# A nanobody against a DUF3006 domain-containing protein

The target, a DUF3006 domain-containing protein from Tissierellia: MRGIIDRFEGNKVLLEVGKEGILIFDKELFPKNVKEGDVVEYIDGSFVVDEKETKERNQYINNLFKSLIDKEK

The starting nanobody: QVQLQESGGGLVQAGGSLRLSCAASGRTSGIVGMGWFRQAPGKEREFVAAVQLALGIIYYADSVKGRFTISRDNAKNTVFLQMNSLKPEDTAVYYCAGLVLISRTDPGKFDLYWGKGTQVTVSS

Backbone model:
Amino acid sequence: MRGIIDRFEGNKVLLEVGKEGILIFDKELFPKNVKEGDVVEYIDGSFVVDEKETKERNQYINNLFKSLIDKEK
Amino acid sequence: QVQLQESGGGLVQAGGSLRLSCAASGRTSGIVGMGWFRQAPGKEREFVAAVQLALGIIYYADSVKGRFTISRDNAKNTVFLQMNSLKPEDTAVYYCAGLVLISRTDPGKFDLYWGKGTQVTVSS
Repeated sequence: MRGIIDRFEGNKVLLEVGKEGILIFDKELFPKNVKEGDVVEYIDGSFVVDEKETKERNQYINNLFKSLIDKEK
Repeated sequence: QVQLQESGGGLVQAGGSLRLSCAASGRTSGIVGMGWFRQAPGKEREFVAAVQLALGIIYYADSVKGRFTISRDNAKNTVFLQMNSLKPEDTAVYYCAGLVLISRTDPGKFDLYWGKGTQVTVSS
């Protein structure tokens, strides 16, 4: 199972999985330093961060952000 | 919904400084960028400065480089604009803007939110 961390609520992680699906997991299933927007995959009983996909996705969002700055001139 | 509230505007003499703040509230998850635009009377709104929040990449308009500094307080969902060496040409209403993803799995769907603006007046 793969998803993107949407937000934290107390000891819970709200994970966006596929279109419009939010699943809720205990924070203990995740690495301690996870952040909103991290791409994670469930492997062998816990979640791990996909560092490569997280970086690529953040770069894509940055390029989108830059293009919107240019359009709003 | 996201609300943006600017503060820190005012009247200042040329060569002076002001610090603007913009606090985001409401559903602030999904904010991926924040920044500042300004609009002088009779002119189009123009970009000033912005920060992309995930990577921390900062952008400035050429007209403000070296004089303005954007920074942020992630714990408070707040960005700041430190404006130094102010000129009469900097006189404008300064607007905070926030880029919010509607869905993280479909980043082509987003909203752009604007604050109400804060007046900055630089007298000669």

The site has two parts. A target helix presents a hydrophobic face of Ile61, Leu64, Phe65, Leu68 and Ile69, while nearby strands and a loop carry acidic Asp6, Glu16 and Glu36. The nanobody meets them with its binding loops, CDR1 to CDR3, and some framework residues.

Structures here are predicted, and every binding outcome is computed from them rather than measured. Numbering runs sequentially along each chain. All swaps are in the binder, and the baseline is the best design so far.

## Round 1: serine 29 to leucine, alanine 50 to valine, phenylalanine 110 to serine

Carrying these swaps, the binder is predicted to bind less well than the baseline. No reliable pose emerges. Serine cannot match the CDR3 ring that covers target Leu64 and Leu68, though crowding at target Arg7 or Phe65 from the other swaps may also matter.

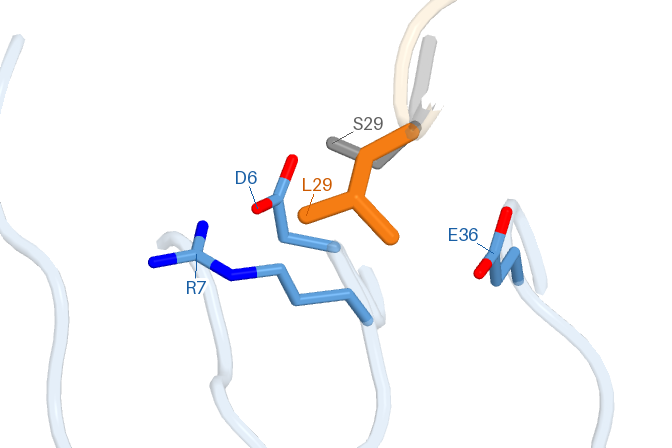
Serine 29 to leucine, overlaid on the earlier pose near target Arg7, with the old side chain gray, the new orange and target residues blue. Here and below, any dashes link polar atoms that lie close in one sampled model; only those that persist from model to model count as bonds in the text.

## Round 2: glycine 30 to glutamate, tyrosine 59 to aspartate, arginine 104 to tyrosine

Following these swaps, the binder is expected to bind less tightly. Its placement is uncertain. In the baseline, CDR3's Arg104 forms salt bridges with target Asp6 and Glu36, which neutral tyrosine cannot do. CDR2's Tyr59 covers target Phe65 and Ile69, a poor setting for aspartate.

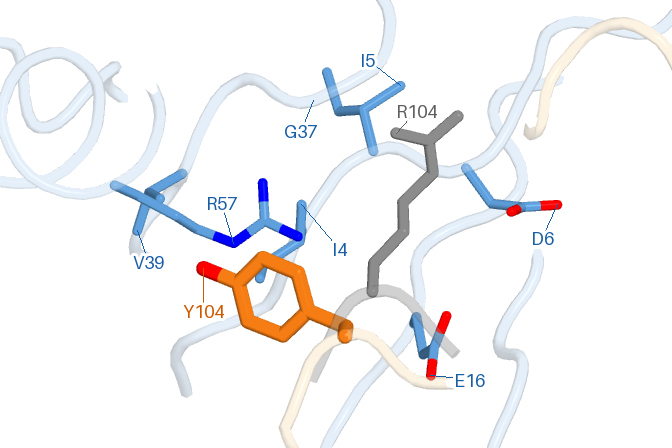
Arginine 104 to tyrosine, overlaid on the earlier pose near target Asp6 and Glu16.

## Round 3: glycine 33 to alanine, leucine 99 to tyrosine

This pair is favorable for predicted binding and becomes the baseline. Ala33 in CDR1 rests against target Phe65, which glycine only grazes. Tyr99 in CDR3 keeps leucine's contacts with target Phe65 and Leu68. Together they plausibly enclose the target's ring more fully.

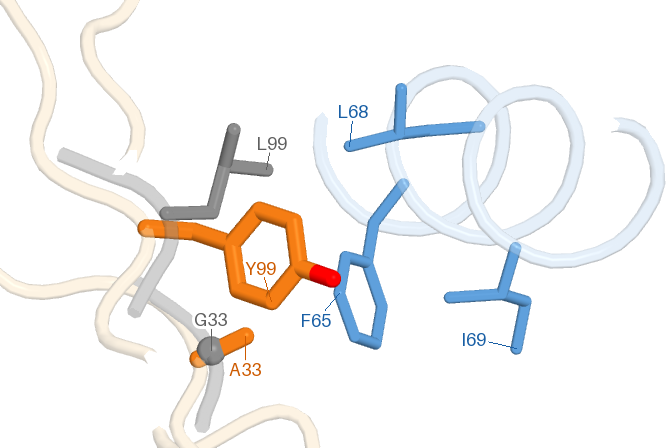
Leucine 99 to tyrosine and glycine 33 to alanine, near target Phe65 and Leu68.

## Round 4: leucine 55 to phenylalanine, arginine 104 to tyrosine

If we introduce these swaps, we see looser predicted binding. The pose is unresolved. Losing Arg104's charge beside target Asp6 is again a suspect, although CDR2 also gains bulk against target Asn58 and Gln59.

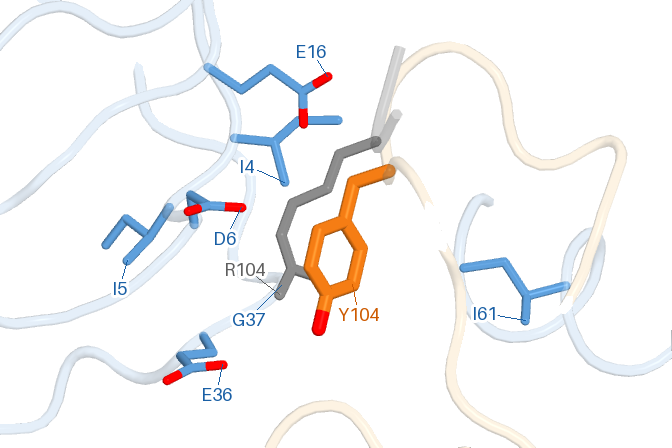
Arginine 104 to tyrosine, with target Asp6, Glu16 and Glu36.

## Round 5: serine 103 to threonine, threonine 105 to arginine, glycine 108 to arginine

With these CDR3 swaps under evaluation, the result is a tighter predicted binder and a new baseline. Position 103 loses its hydrogen bond to target Glu16, but Arg105 forms a salt bridge there. Arg108 lies against target Leu64, as its long aliphatic stem allows. Either arginine could contribute.

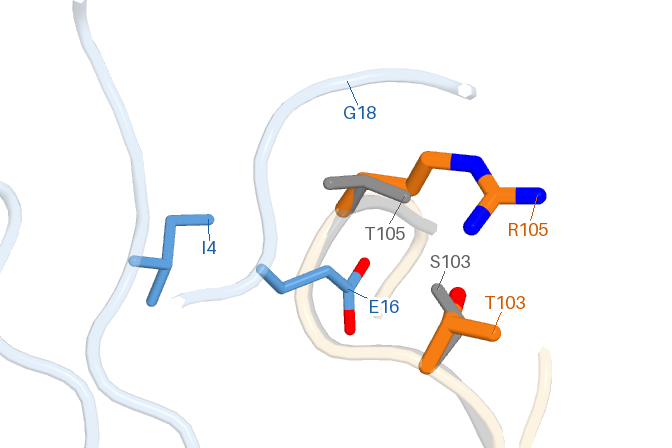
Threonine 105 to arginine and serine 103 to threonine, near target Glu16.

## Round 6: isoleucine 57 to valine, leucine 112 to isoleucine

After these swaps, predicted affinity is about level with the baseline, which stays. Val57 in CDR2 settles against target Asn62, while Ile112 in CDR3 lets go of target Leu68. The changes may cancel, or both may matter little.

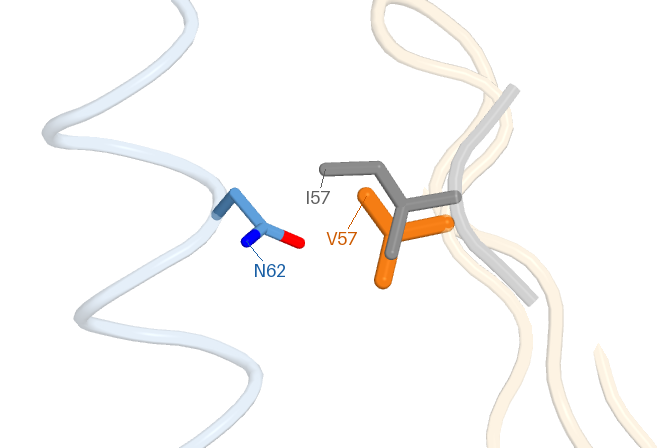
Isoleucine 57 to valine, beside target Asn62.

## Round 7: alanine 50 to tyrosine, alanine 54 to asparagine, leucine 112 to arginine

Carrying these swaps, the binder is impaired in predicted binding. In CDR2, Asn54 gains a hydrogen bond to target Asn58, and Tyr50 covers target Phe65 and Ile69. Yet Ala33 and Tyr59 lose their hold on that patch, suggesting that the new ring displaces its neighbours. Arg112 leaves target Leu68.

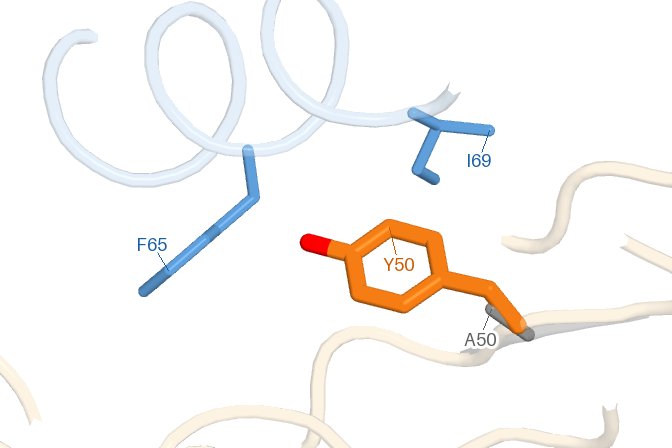
Alanine 50 to tyrosine, beside target Phe65 and Ile69.

## Round 8: glutamine 52 to isoleucine, proline 107 to histidine, leucine 112 to methionine

Following these swaps, the binder is expected to bind far less tightly. No dependable pose remains. CDR3's Pro107 normally nestles against target Tyr60, Ile61 and Leu64, where larger, polar histidine may fit badly. CDR2 also loses a polar side chain beside target Asn62.

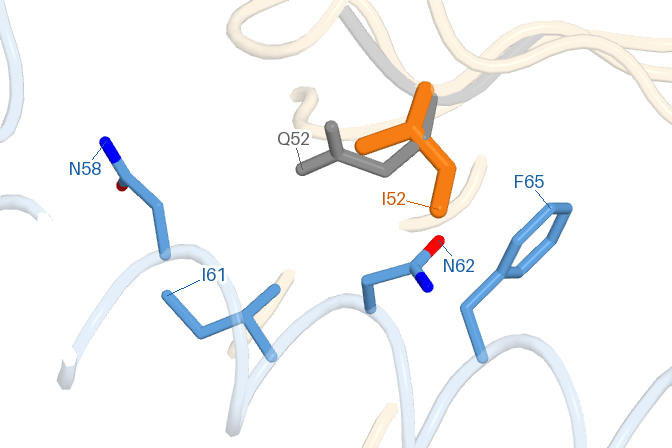
Glutamine 52 to isoleucine, overlaid on the earlier pose near target Asn62 and Phe65.

## Round 9: alanine 33 to isoleucine, arginine 108 to alanine, leucine 112 to phenylalanine

This combination is unfavorable for predicted binding. Ile33 and Phe112 both touch target Phe65, but Ala108 scarcely reaches target Leu64, and Pro107 loses that contact too. Extra bulk at one spot apparently fails to repay lost coverage at another.

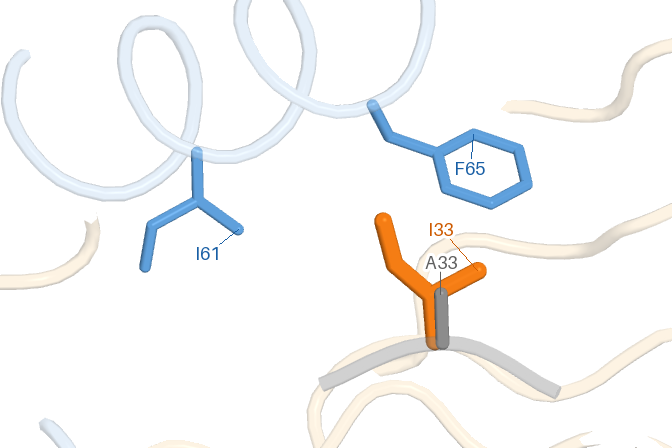
Alanine 33 to isoleucine, near target Ile61 and Phe65.

## Round 10: tyrosine 59 to leucine, arginine 104 to lysine, proline 107 to threonine

If we introduce these swaps, we see much looser predicted binding. With no trustworthy pose, the cause is open. Lysine keeps the charge but lacks arginine's broad hydrogen-bonding head, leucine cannot hydrogen-bond to target Asn62, and threonine gives up proline's rigidity.

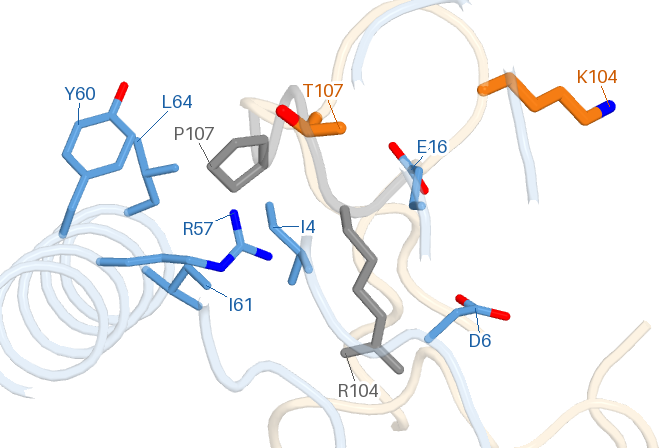
Arginine 104 to lysine and proline 107 to threonine, overlaid on the earlier pose near target Asp6 and Tyr60.

## Round 11: isoleucine 58 to threonine, tyrosine 99 to leucine, arginine 105 to threonine

Here the result is a far looser predicted binder than the baseline. Position 58 makes no lasting target contact either way, and Leu99 still meets target Phe65 and Leu68. Thr105 replaces the salt bridge to target Glu16 with a neutral hydrogen bond, possibly part of the cost.

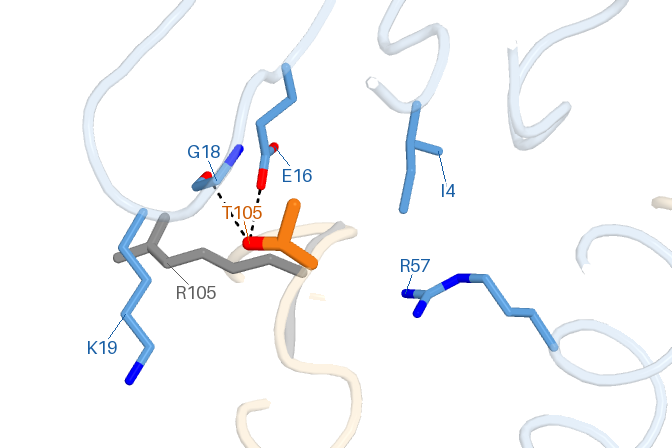
Arginine 105 to threonine, near target Glu16 and Gly18.

## Round 12: leucine 55 to phenylalanine, arginine 105 to lysine, leucine 112 to tyrosine

After these swaps, the binder shows a large loss in predicted affinity. Phe55 keeps leucine's contacts and adds target Lys55, but Tyr112 only brushes target Leu68. Lys105 retains the backbone hydrogen bond to target Glu16 without the salt bridge, hinting that charge alone is insufficient.

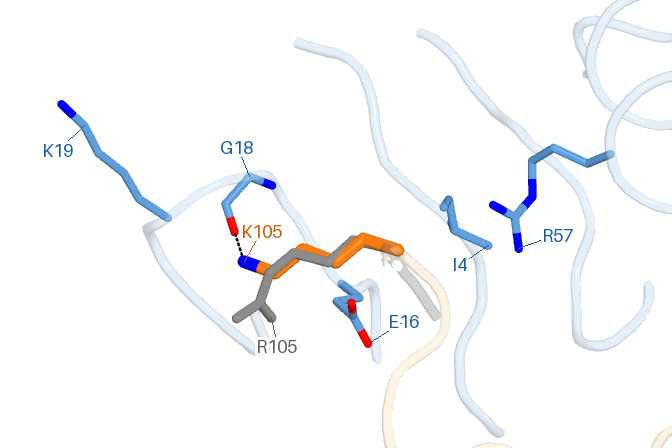
Arginine 105 to lysine, near target Glu16.

## Round 13: valine 32 to leucine, isoleucine 57 to valine, leucine 112 to isoleucine

Carrying these swaps, the binder is improved in predicted binding and becomes the baseline. The last two made little difference together in round 6, which points to Leu32 in CDR1. It meets target Ile61 as valine does, perhaps more snugly with its longer reach. Nearby, Gly30's backbone gains a hydrogen bond to target Glu36.

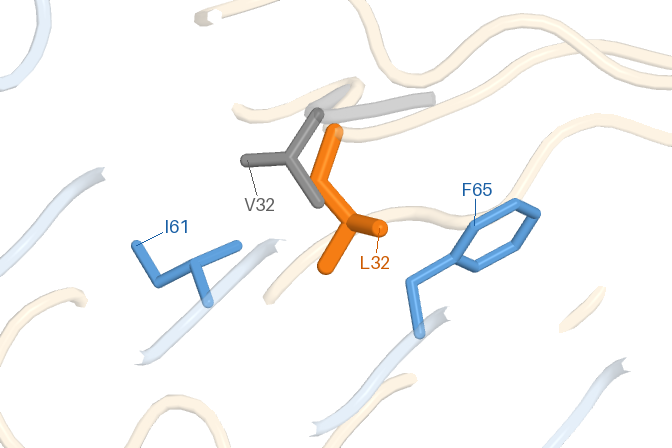
Valine 32 to leucine, near target Ile61 and Phe65.

## Round 14: leucine 55 to valine, tyrosine 99 to phenylalanine, threonine 103 to isoleucine

Following these swaps, the binder is expected to bind much less tightly. No convincing pose survives, so contacts cannot explain the drop. Valine shortens the reach toward target Asn58, Gln59 and Asn62, and the other swaps each remove a hydroxyl.

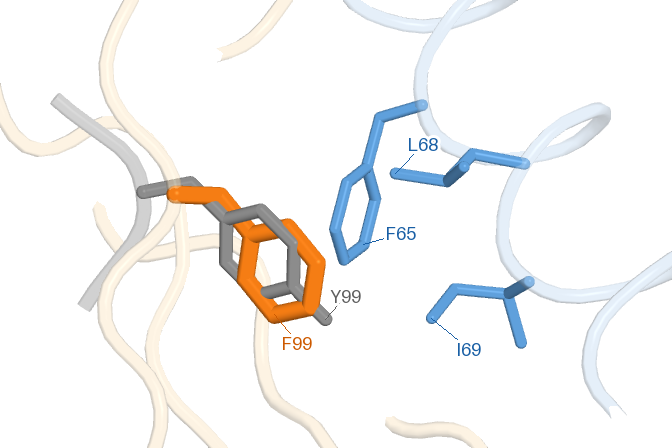
Tyrosine 99 to phenylalanine, with target Phe65 and Leu68.

## Round 15: alanine 33 to glycine, glutamine 52 to asparagine, arginine 105 to leucine

This set is strongly unfavorable for predicted binding. Asn52 gains a hydrogen bond to target Asn62, but Gly33 loses close contact with target Phe65. Leu105 sets a hydrocarbon against acidic target Glu16 and loses the backbone hydrogen bond there. These losses seem to outweigh the gain.

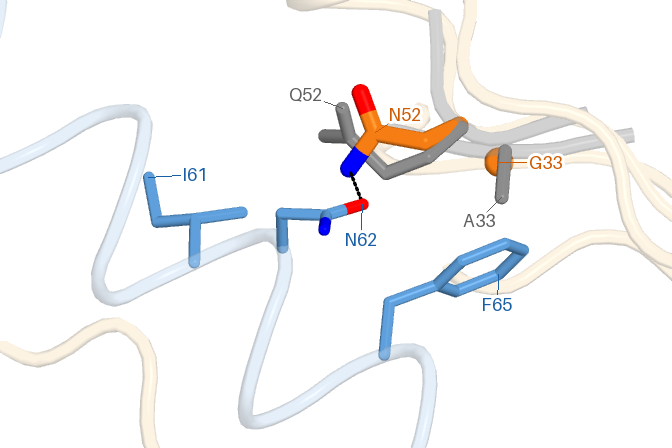
Glutamine 52 to asparagine and alanine 33 to glycine, near target Asn62 and Phe65.

## Round 16: leucine 55 to serine, arginine 108 to tyrosine

If we introduce this pair, we see far looser predicted binding. The pose is again uncertain. Serine may be too small to cover target Asn58, Gln59 and Asn62, and tyrosine may lie less easily on target Leu64 than flexible arginine.

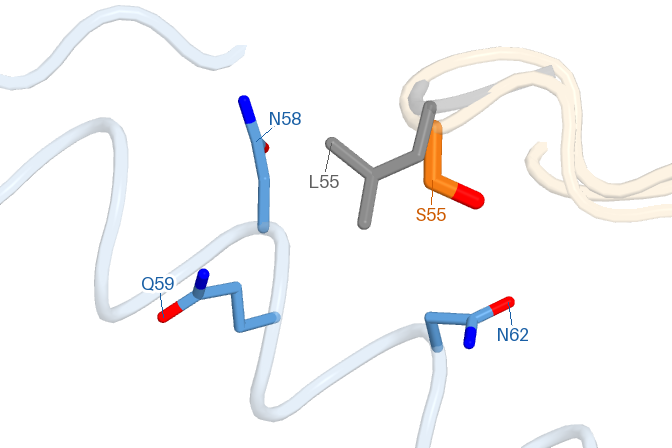
Leucine 55 to serine, overlaid on the earlier pose near target Asn58, Gln59 and Asn62.

## Round 17: tyrosine 59 to aspartate, leucine 101 to phenylalanine, arginine 104 to leucine

After these swaps, the binder shows a steep loss in predicted affinity. CDR3's Phe101 reaches target Ile61, but Leu104 fills arginine's place without its salt bridges. Asp59 pairs with target Lys73, yet sits near like-charged target Asp70 and abandons target Asn62 and Phe65.

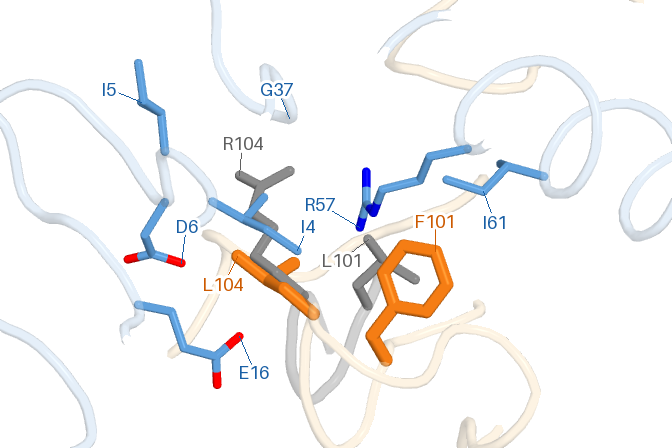
Arginine 104 to leucine and leucine 101 to phenylalanine, near target Asp6, Glu16 and Ile61.

## What this target wants

The best design combines the swaps of rounds 3, 5 and 13: QVQLQESGGGLVQAGGSLRLSCAASGRTSGILAMGWFRQAPGKEREFVAAVQLALGVIYYADSVKGRFTISRDNAKNTVFLQMNSLKPEDTAVYYCAGYVLITRRDPRKFDIYWGKGTQVTVSS

It is predicted to bind far better than the start, with a moderately confident interface.

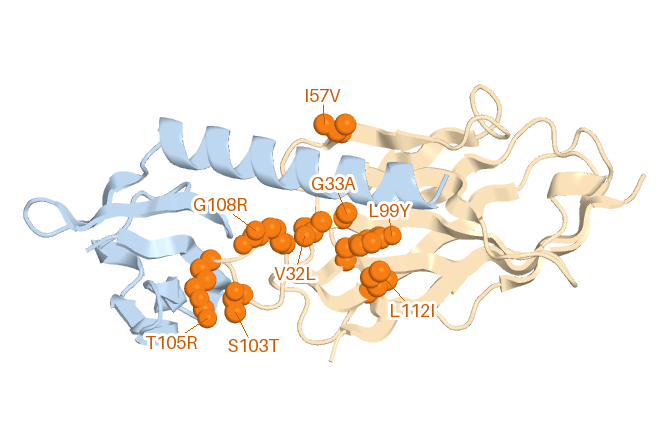
The final complex, target pale blue and binder pale orange, with side chains changed from the start as orange spheres.

At the acidic patch, the predictions favor Arg104, which bridges target Asp6 and Glu36. They also favor Arg105 beside target Glu16, although the final model shows only its backbone hydrogen bond. Every design replacing either arginine fares worse, even with lysine, though always alongside other swaps.

Along the target helix, they favor fitted nonpolar surface: Leu32 on target Ile61, small Ala33 and Ala50 with aromatic Tyr99 around target Phe65, Pro107 and Arg108 on target Leu64, and Phe110 on target Leu68. Leu55 and Tyr59 cover the polar edge at target Asn62, and framework Arg45 pairs with target Glu72.

The computed results argue against enlarging Ala33 or Ala50, replacing Leu55, Tyr59 or Pro107, and giving up established packing for an extra polar contact.